Fitting a nanobody to a Leeuwenhoekiella hydroxymethyltransferase

A surface that mixes oily side chains, small polar serines and positively charged lysines and arginines poses a chemical problem: a binder has to cover the oily parts without burying polar groups that lack a partner. Here that surface belongs to 3-methyl-2-oxobutanoate hydroxymethyltransferase from Leeuwenhoekiella, and the binder is a nanobody. Every structure and binding effect below is computed, not measured.

The target, possibly one domain of the protein: MKTIFTLICILSFFNLKAQEPEQAKEVVVAFFNAFHQQDTLAMKELMYDSVKMQSIGMSKDGELKLSTSSFDSFLKSIAGIPENVNFEERILDYQTRSDALMANVWTPYEFYINSELSHCGVNNFQMIWDEGSWKIFYIVDTRNRQSCD

The starting nanobody: EVQLVESGGGLVKPGGSLRLSCAASGFTLSDYINAWFRQAPGKEREFVSAIDNDGDTYYADSVKGRFTISRDNAKNSLYLQMNSLRAEDTAVYYCAALNPWLSYDPRGGFALYWGQGTLVTVSS

Here is the predicted structure of the unmutated complex.
């Protein structure tokens, strides 16, 4: 009489919830809301630590140019916009990818000043998962004036 | 306190030269696009020249080849060398700091700070 012990391995997959791309998008939406409100404290609170900021464009001579700026200089520039100047970074789309540790949010945009198109491009937000939230640690954009259609 | 103070304006004969200076205090000039604008009597303020935060220079067509913009970061100062002056260069010249994050084109950029201006008169 052979007693077959069937060992049922219950693999309890604790579903490690992948950090949802929608949460990363929500951080970037909050960043632009703070940006439009010129709320520098709110923008700073979305950052992991010191943020590297870069911009890619063409010089007047047609040379490719990569510029680096401090986040503090960016915040001062945004805070210094006069109240009678209307500005809008109009986000055309949010394209998000993530894993457990990192997220990317890709945002095509148009930038308007006093309802006139100034330039367009793409923002690329890189984020790190930090204790229950996405935090921004790197921002790079492109800036164009000829191909905004 | 943020300030831009222009100096070096005056009366000069056609074909002469002047050098305008603009001293900035309360902020770092090279963090911004730095520009010269001018306003002749009865006209709108117009772009003359700019140098951006990366050091690239821009000129209005009417001054190209005659005017040279420069910046001395150690002195936190902006300069405009004006050569071969003409009667139509008569104007009040303004130093400005433009927001690099709002502007792609310094010719139409938004000034955060303006100087009070210095008068240049080109006359016989």
């Amino acid at each position: 009489m052979k007693t077959i012990f069937t060992l049922i391995c219950i693999l309890s997959f604790f579903n490690l919830k992948a950090q949802e791309p929608e949460q990363a998008k929500e951080v970037v939406v909050a960043f632009f809301n703070a940006f439009h409100q010129q709320d520098t404290l709110a923008m700073k609170e979305l950052m992991y630590d010191s943020v590297k900021m870069q911009s890619i464009g063409m010089s007047k001579d047609g040379e490719l140019k990569l510029s680096t700026s401090s986040f503090d200089s960016f915040l001062k520039s945004i805070a210094g916009i006069p109240e009678n100047v209307n500005f809008e970074e109009r986000i055309l789309d949010y394209q998000t990818r993530s894993d457990a540790l990192m997220a990317n949010v890709w945002t095509p945009y148009e930038f308007y000043i006093n309802s006139e198109l100034s330039h367009c491009g793409v923002n690329n937000f890189q984020m790190i998962w930090d204790e229950g939230s996405w935090k921004i640690f790197y921002i790079v954009d492109t800036r164009n004036r000829q191909s905004c259609d | 306190e943020v300030q831009l103070v222009e100096s070096g304006g005056g009366l000069v004969k056609p074909g002469g030269s002047l050098r305008l200076s603009c001293a900035a205090s309360g902020f770092t000039l090279s963090d911004y696009i730095n520009a010269w604008f001018r306003q002749a009597p009865g006209k709108e303020r117009e772009f003359v020249s700019a140098i951006d935060n990366d050091g690239d220079t821009y000129y209005a067509d009417s001054v190209k080849g005659r005017f040279t913009i420069s910046r001395d970061n150690a002195k936190n100062s902006l300069y405009l060398q004006m050569n071969s002056l003409r009667a139509e260069d008569t104007a009040v010249y303004y130093c400005a700091a433009l927001n690099p994050w709002l502007s792609y084109d310094p010719r139409g950029g938004f000034a955060l700070y303006w100087g009070q201006g210095t008068l240049v008169t080109v006359s016989s």

Residues are numbered sequentially along each chain, without an antibody scheme. Each step makes substitutions in the binding loops (CDRs) of the template, the best nanobody so far.

1. Problem: What do D31->K in CDR1 and D105->Y in CDR3 do together? Solution: The variant is predicted to bind worse, and the template stays. Binder D105 forms a salt bridge with target R145, and D31 grazes target S73. The substitutions remove two negative charges, plausibly a drawback at a basic site, but the variant cannot be placed reliably and neither change is isolated.

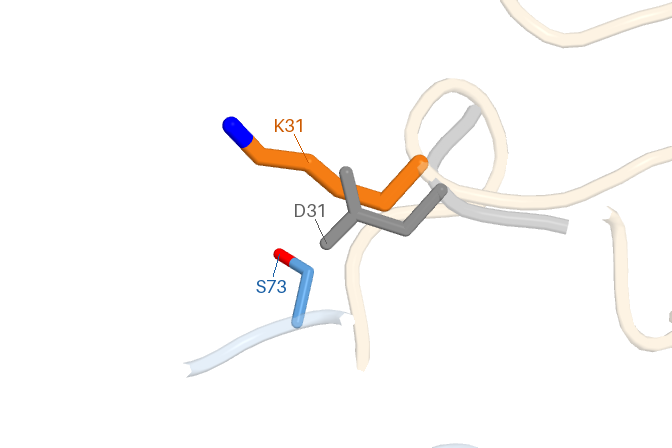
D31->K beside target S73, with the old side chain gray, the new one orange and target residues blue. Throughout, dashed lines are the polar contacts of just the one model drawn; the text goes by what most predictions agree on, which may be fewer bonds.

2. Problem: How does L102->Y in CDR3 fare? Solution: It scores below the template and is dropped. The leucine rests against target I81 and F111, while its backbone hydrogen bonds to target S118. The tyrosine variant has no dependable placement, perhaps because a broad ring fits this oily patch poorly.

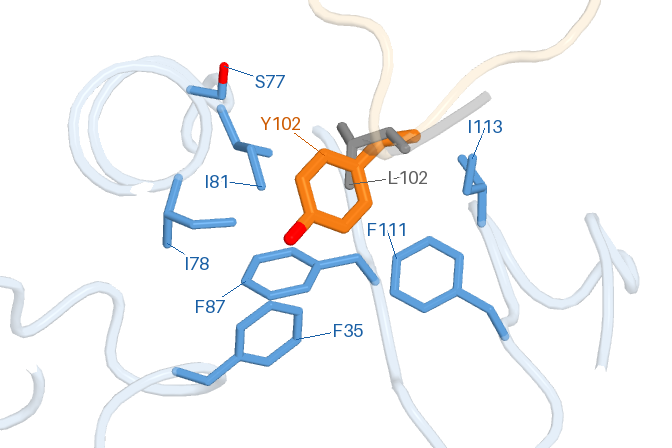
L102->Y among target I78, I81, F111 and I113.

3. Problem: What follows from Y104->R in CDR3? Solution: The modelled interface improves, and this becomes the template. Tyrosine lies against target R143 and R145, whereas arginine hydrogen bonds to the backbone of target L117 and leans on S118. A long, flexible donor may be better used there than a ring is beside the arginines. Binder D31 also gains a hydrogen bond to target S70 and binder D56 meets target S59, while binder D54 loses its bond to target S67.

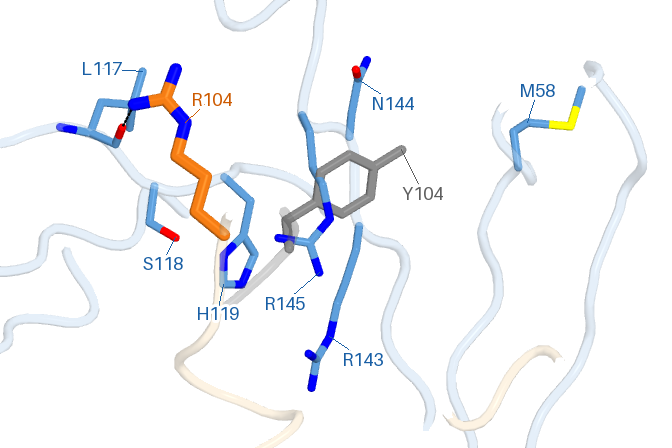
Y104->R with target L117, S118, R143 and R145.

4. Problem: What happens with N99->Q in CDR3? Solution: The predicted loss is large, so asparagine stays. It sits against S77 in a target helix and hydrogen bonds to that residue's backbone. Glutamine carries the same amide one carbon farther out, and no clear binding arrangement emerges, suggesting that reach matters here.

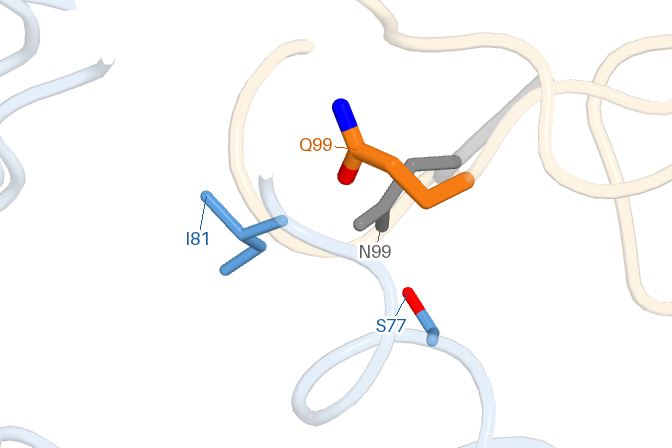
N99->Q near target S77 and I81.

5. Problem: How do D56->Y in CDR2 and L102->F work as a pair? Solution: They score far below the template and are discarded. Binder D56 contacts target S59, and L102 contacts target I81, but the variant's contacts are uncertain. A ring at 102 may again fit badly, although the pair does not separate the causes.

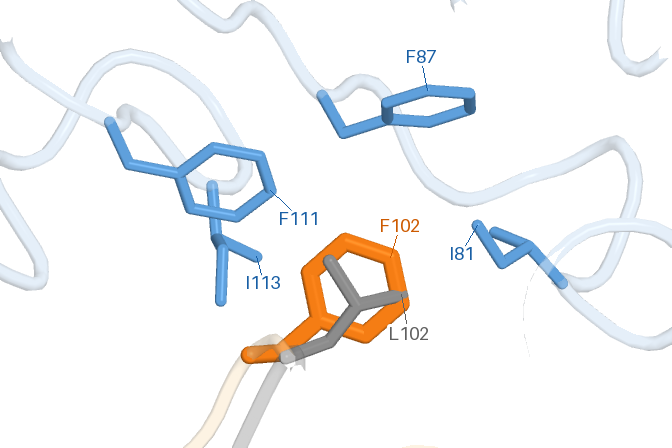
L102->F with target I81, F87, F111 and I113.

6. Problem: What about D56->N alone? Solution: This is expected to be a weaker binder, and aspartate is kept. Asparagine has nearly the shape of the side chain that meets target S59, without its charge. The variant has no reliable placement, and the contacts do not explain the loss.

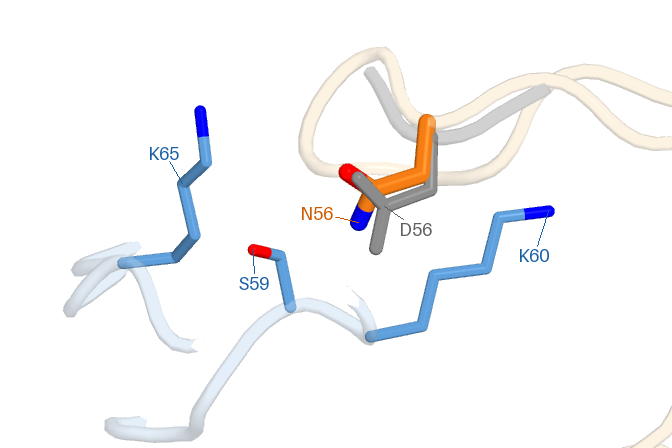
D56->N, laid onto the template's pose, near target S59, K60 and K65.

7. Problem: What comes of combining N99->Q and L102->Y? Solution: The modelled interface deteriorates sharply, and neither is retained. The original residues hold target S77 and I81, and the variant cannot be positioned with confidence. Each substitution is unfavorable alone, and nothing suggests that one compensates for the other.

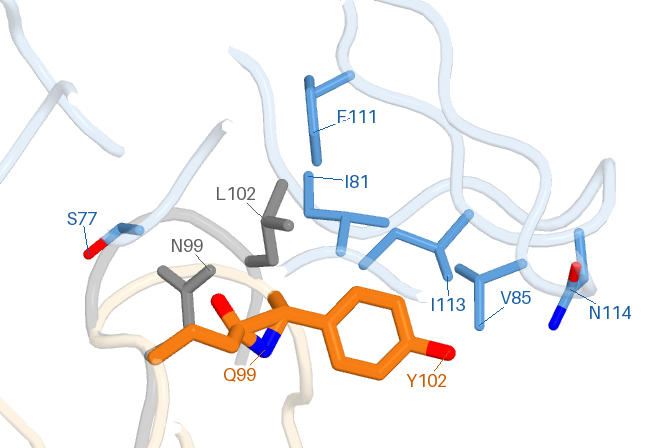
L102->Y and N99->Q with target S77, I81 and F111.

8. Problem: How does D56->Y fare alongside W101->Y in CDR3? Solution: The pair scores about level with the template, which stays. Binder Y56 keeps the contact with target S59 and adds K60, hydrogen bonding to its backbone. Binder Y101 touches target F74, as tryptophan does, plus S77 and I78. Binder T57 loses its backbone hydrogen bond to target K60, so gains and losses may cancel.

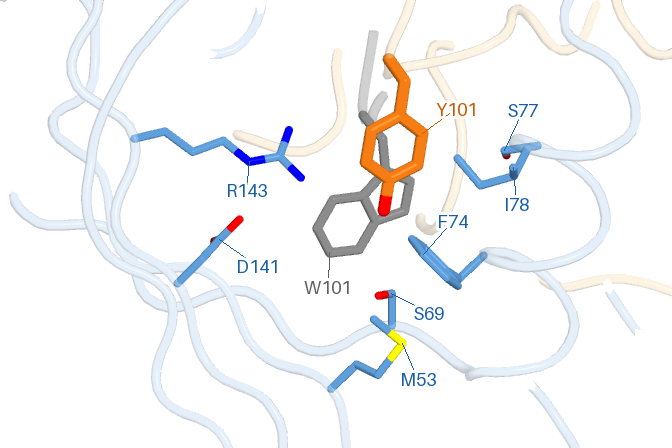
W101->Y with target F74, S77 and I78.

9. Problem: What does Y113->T in CDR3 do? Solution: It brings a predicted loss and is set aside. Tyrosine only brushes target K76, and threonine makes no lasting contact. Yet binder D31, D56 and L112 lose their contacts with target S69, S59 and S77, respectively. The ring may therefore support the way the loops sit.

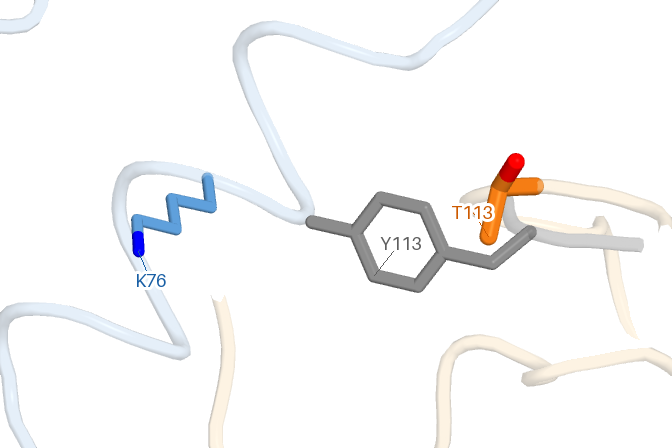
Y113->T beside target K76.

10. Problem: What is the effect of F110->S with L112->H in CDR3? Solution: The variant is predicted to bind worse, leaving the template unchanged. Binder F110 covers target V85, and L112 lies along target S77 and G80. Polar replacements may weaken this nonpolar cover, but their placement is uncertain and their separate effects are unknown.

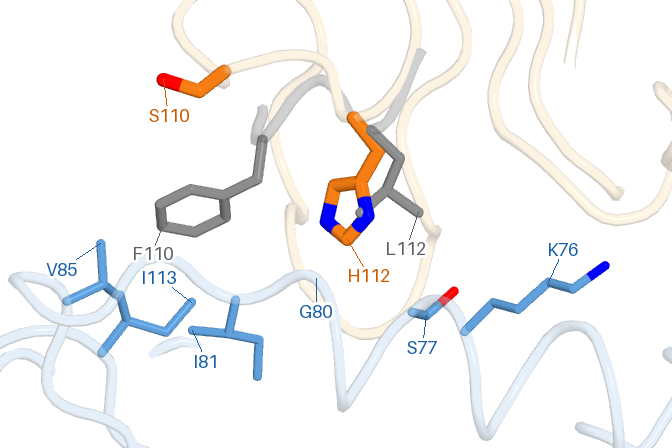
L112->H and F110->S, laid onto the template's pose, near target S77, G80 and V85.

11. Problem: Where do N99->T and W101->R lead? Solution: They score far below the template and are dropped. Binder N99 bonds to the backbone of target S77, and W101 rests on target F74. No trustworthy arrangement replaces these contacts. Losing the amide, putting a charge in an oily patch, or both could be responsible.

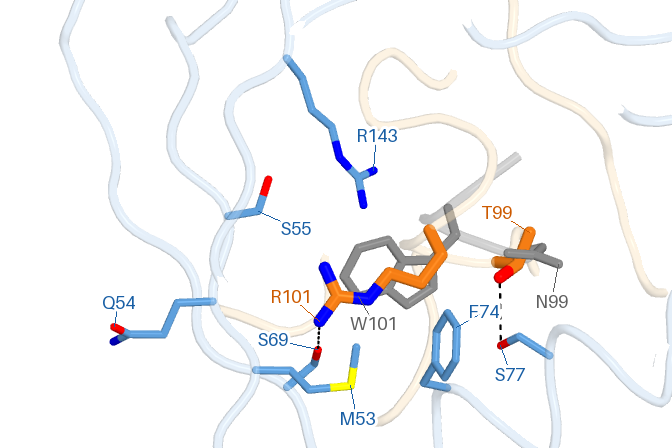
W101->R and N99->T with target M53, F74, S77 and R143.

12. Problem: How does D31->H compare? Solution: It is expected to be a much weaker binder, so D31 remains. In this template the aspartate nestles against target S69 and S73 and hydrogen bonds to S70 and S73. A compact carboxylate suits such serine donors. The histidine variant cannot be placed reliably, probably because its ring does not reproduce that network.

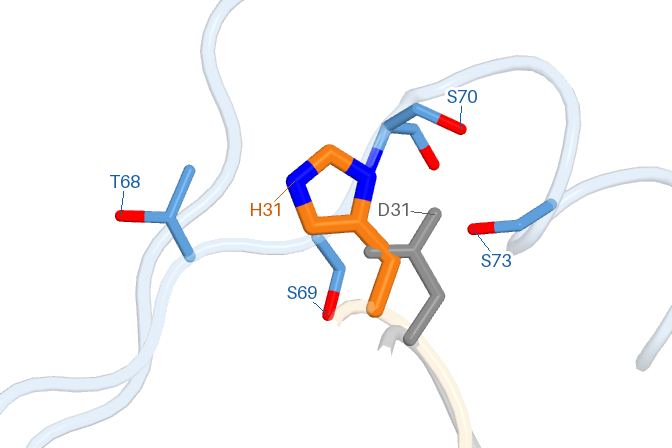
D31->H among target T68, S69, S70 and S73.

13. Problem: What happens with G26->W in CDR1 and F110->V? Solution: The result is a predicted gain, and both enter the template. Binder G26 skims target K76, while W26 has no steady partner. At 110, phenylalanine's contact with target V85 gives way to a light touch on P82. These local changes hardly explain the gain, which may come from two new links: a hydrogen bond from binder Y32 to target S73, and a salt bridge from binder D54 to target R143. Neither substitution can be credited alone.

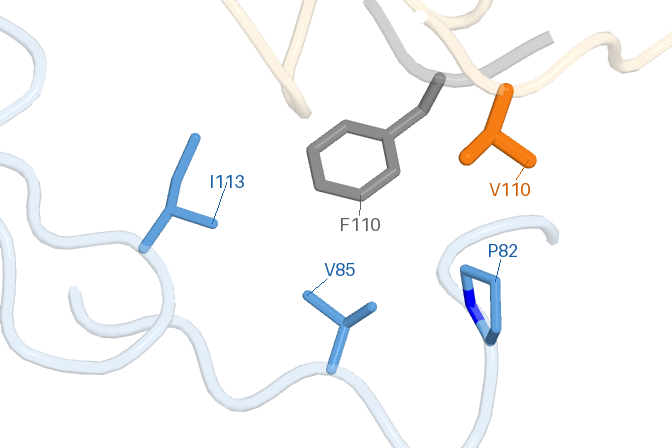
F110->V with target P82, V85 and I113.

14. Problem: What does W101->V do? Solution: The modelled interface improves, and valine is carried forward. Tryptophan here touches target F35, F74, I78 and F111, of which valine keeps only F111. Binder Y58 now meets target K60 and binder P100 meets target S77, although binder T57 loses its backbone bond to K60. A smaller nonpolar side chain may let its neighbors settle closer.

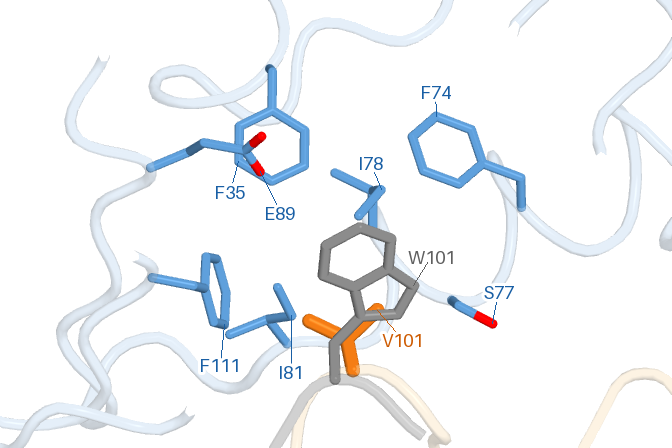
W101->V among target F35, F74, I78 and F111.

15. Problem: How does N99->T fare on its own? Solution: The predicted loss is large, and the template stays. Threonine still hydrogen bonds to target S77, but asparagine's backbone bond and close fit are gone, and the nanobody shifts. Binder D54, P100 and V101 gain contacts with target S67, R143 and F74, respectively. Meanwhile binder D31 loses target S69 and its bond to the S70 backbone, and binder Y32 loses its bond to target S73. Asparagine thus appears to help align the whole interface.

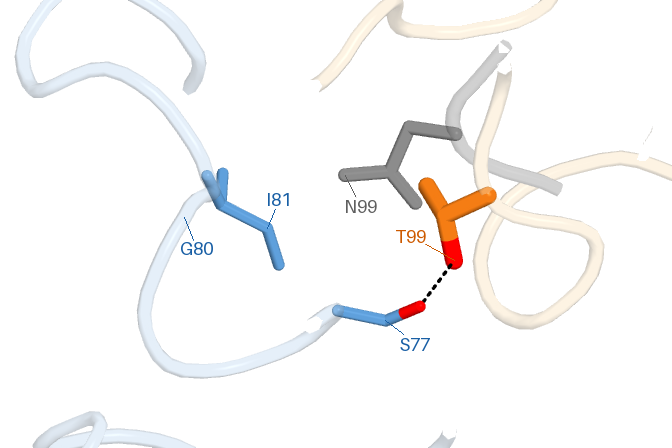
N99->T with target S77, G80 and I81.

The best design overall comes from step 14 and carries G26->W, W101->V, Y104->R and F110->V. It is predicted to bind far better than the start, with a confidently modelled interface.

Its sequence: EVQLVESGGGLVKPGGSLRLSCAASWFTLSDYINAWFRQAPGKEREFVSAIDNDGDTYYADSVKGRFTISRDNAKNSLYLQMNSLRAEDTAVYYCAALNPVLSRDPRGGVALYWGQGTLVTVSS

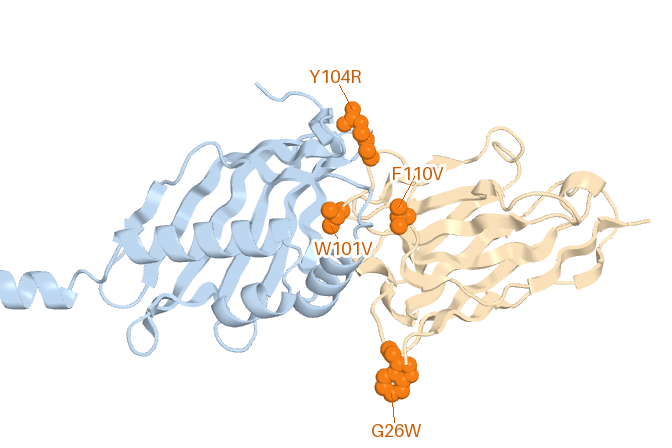
The final complex, with the target pale blue, the binder pale orange and the side chains that differ from the start as orange spheres.

The predictions favor two precise polar anchors on the binder: aspartate at 31 for target S70 and S73, and asparagine at 99 for the backbone of target S77. Around them, the favored design uses aliphatic side chains, with V101 on target F111, L102 on I81, V110 on P82 and L112 along S77 and G80. Binder R104 reaches the backbone of target S118, Y32 bonds to target S73, D54 pairs with target R143, and D56 and Y58 hold target K60. Tyrosine at 113 seems to give indirect support.

The predictions disfavor glutamine or threonine at 99, histidine at 31, asparagine at 56, threonine at 113 and a ring at 102. On the weaker evidence of paired substitutions, they also argue against a positive charge at 31 or 101 and polar side chains at 110 and 112.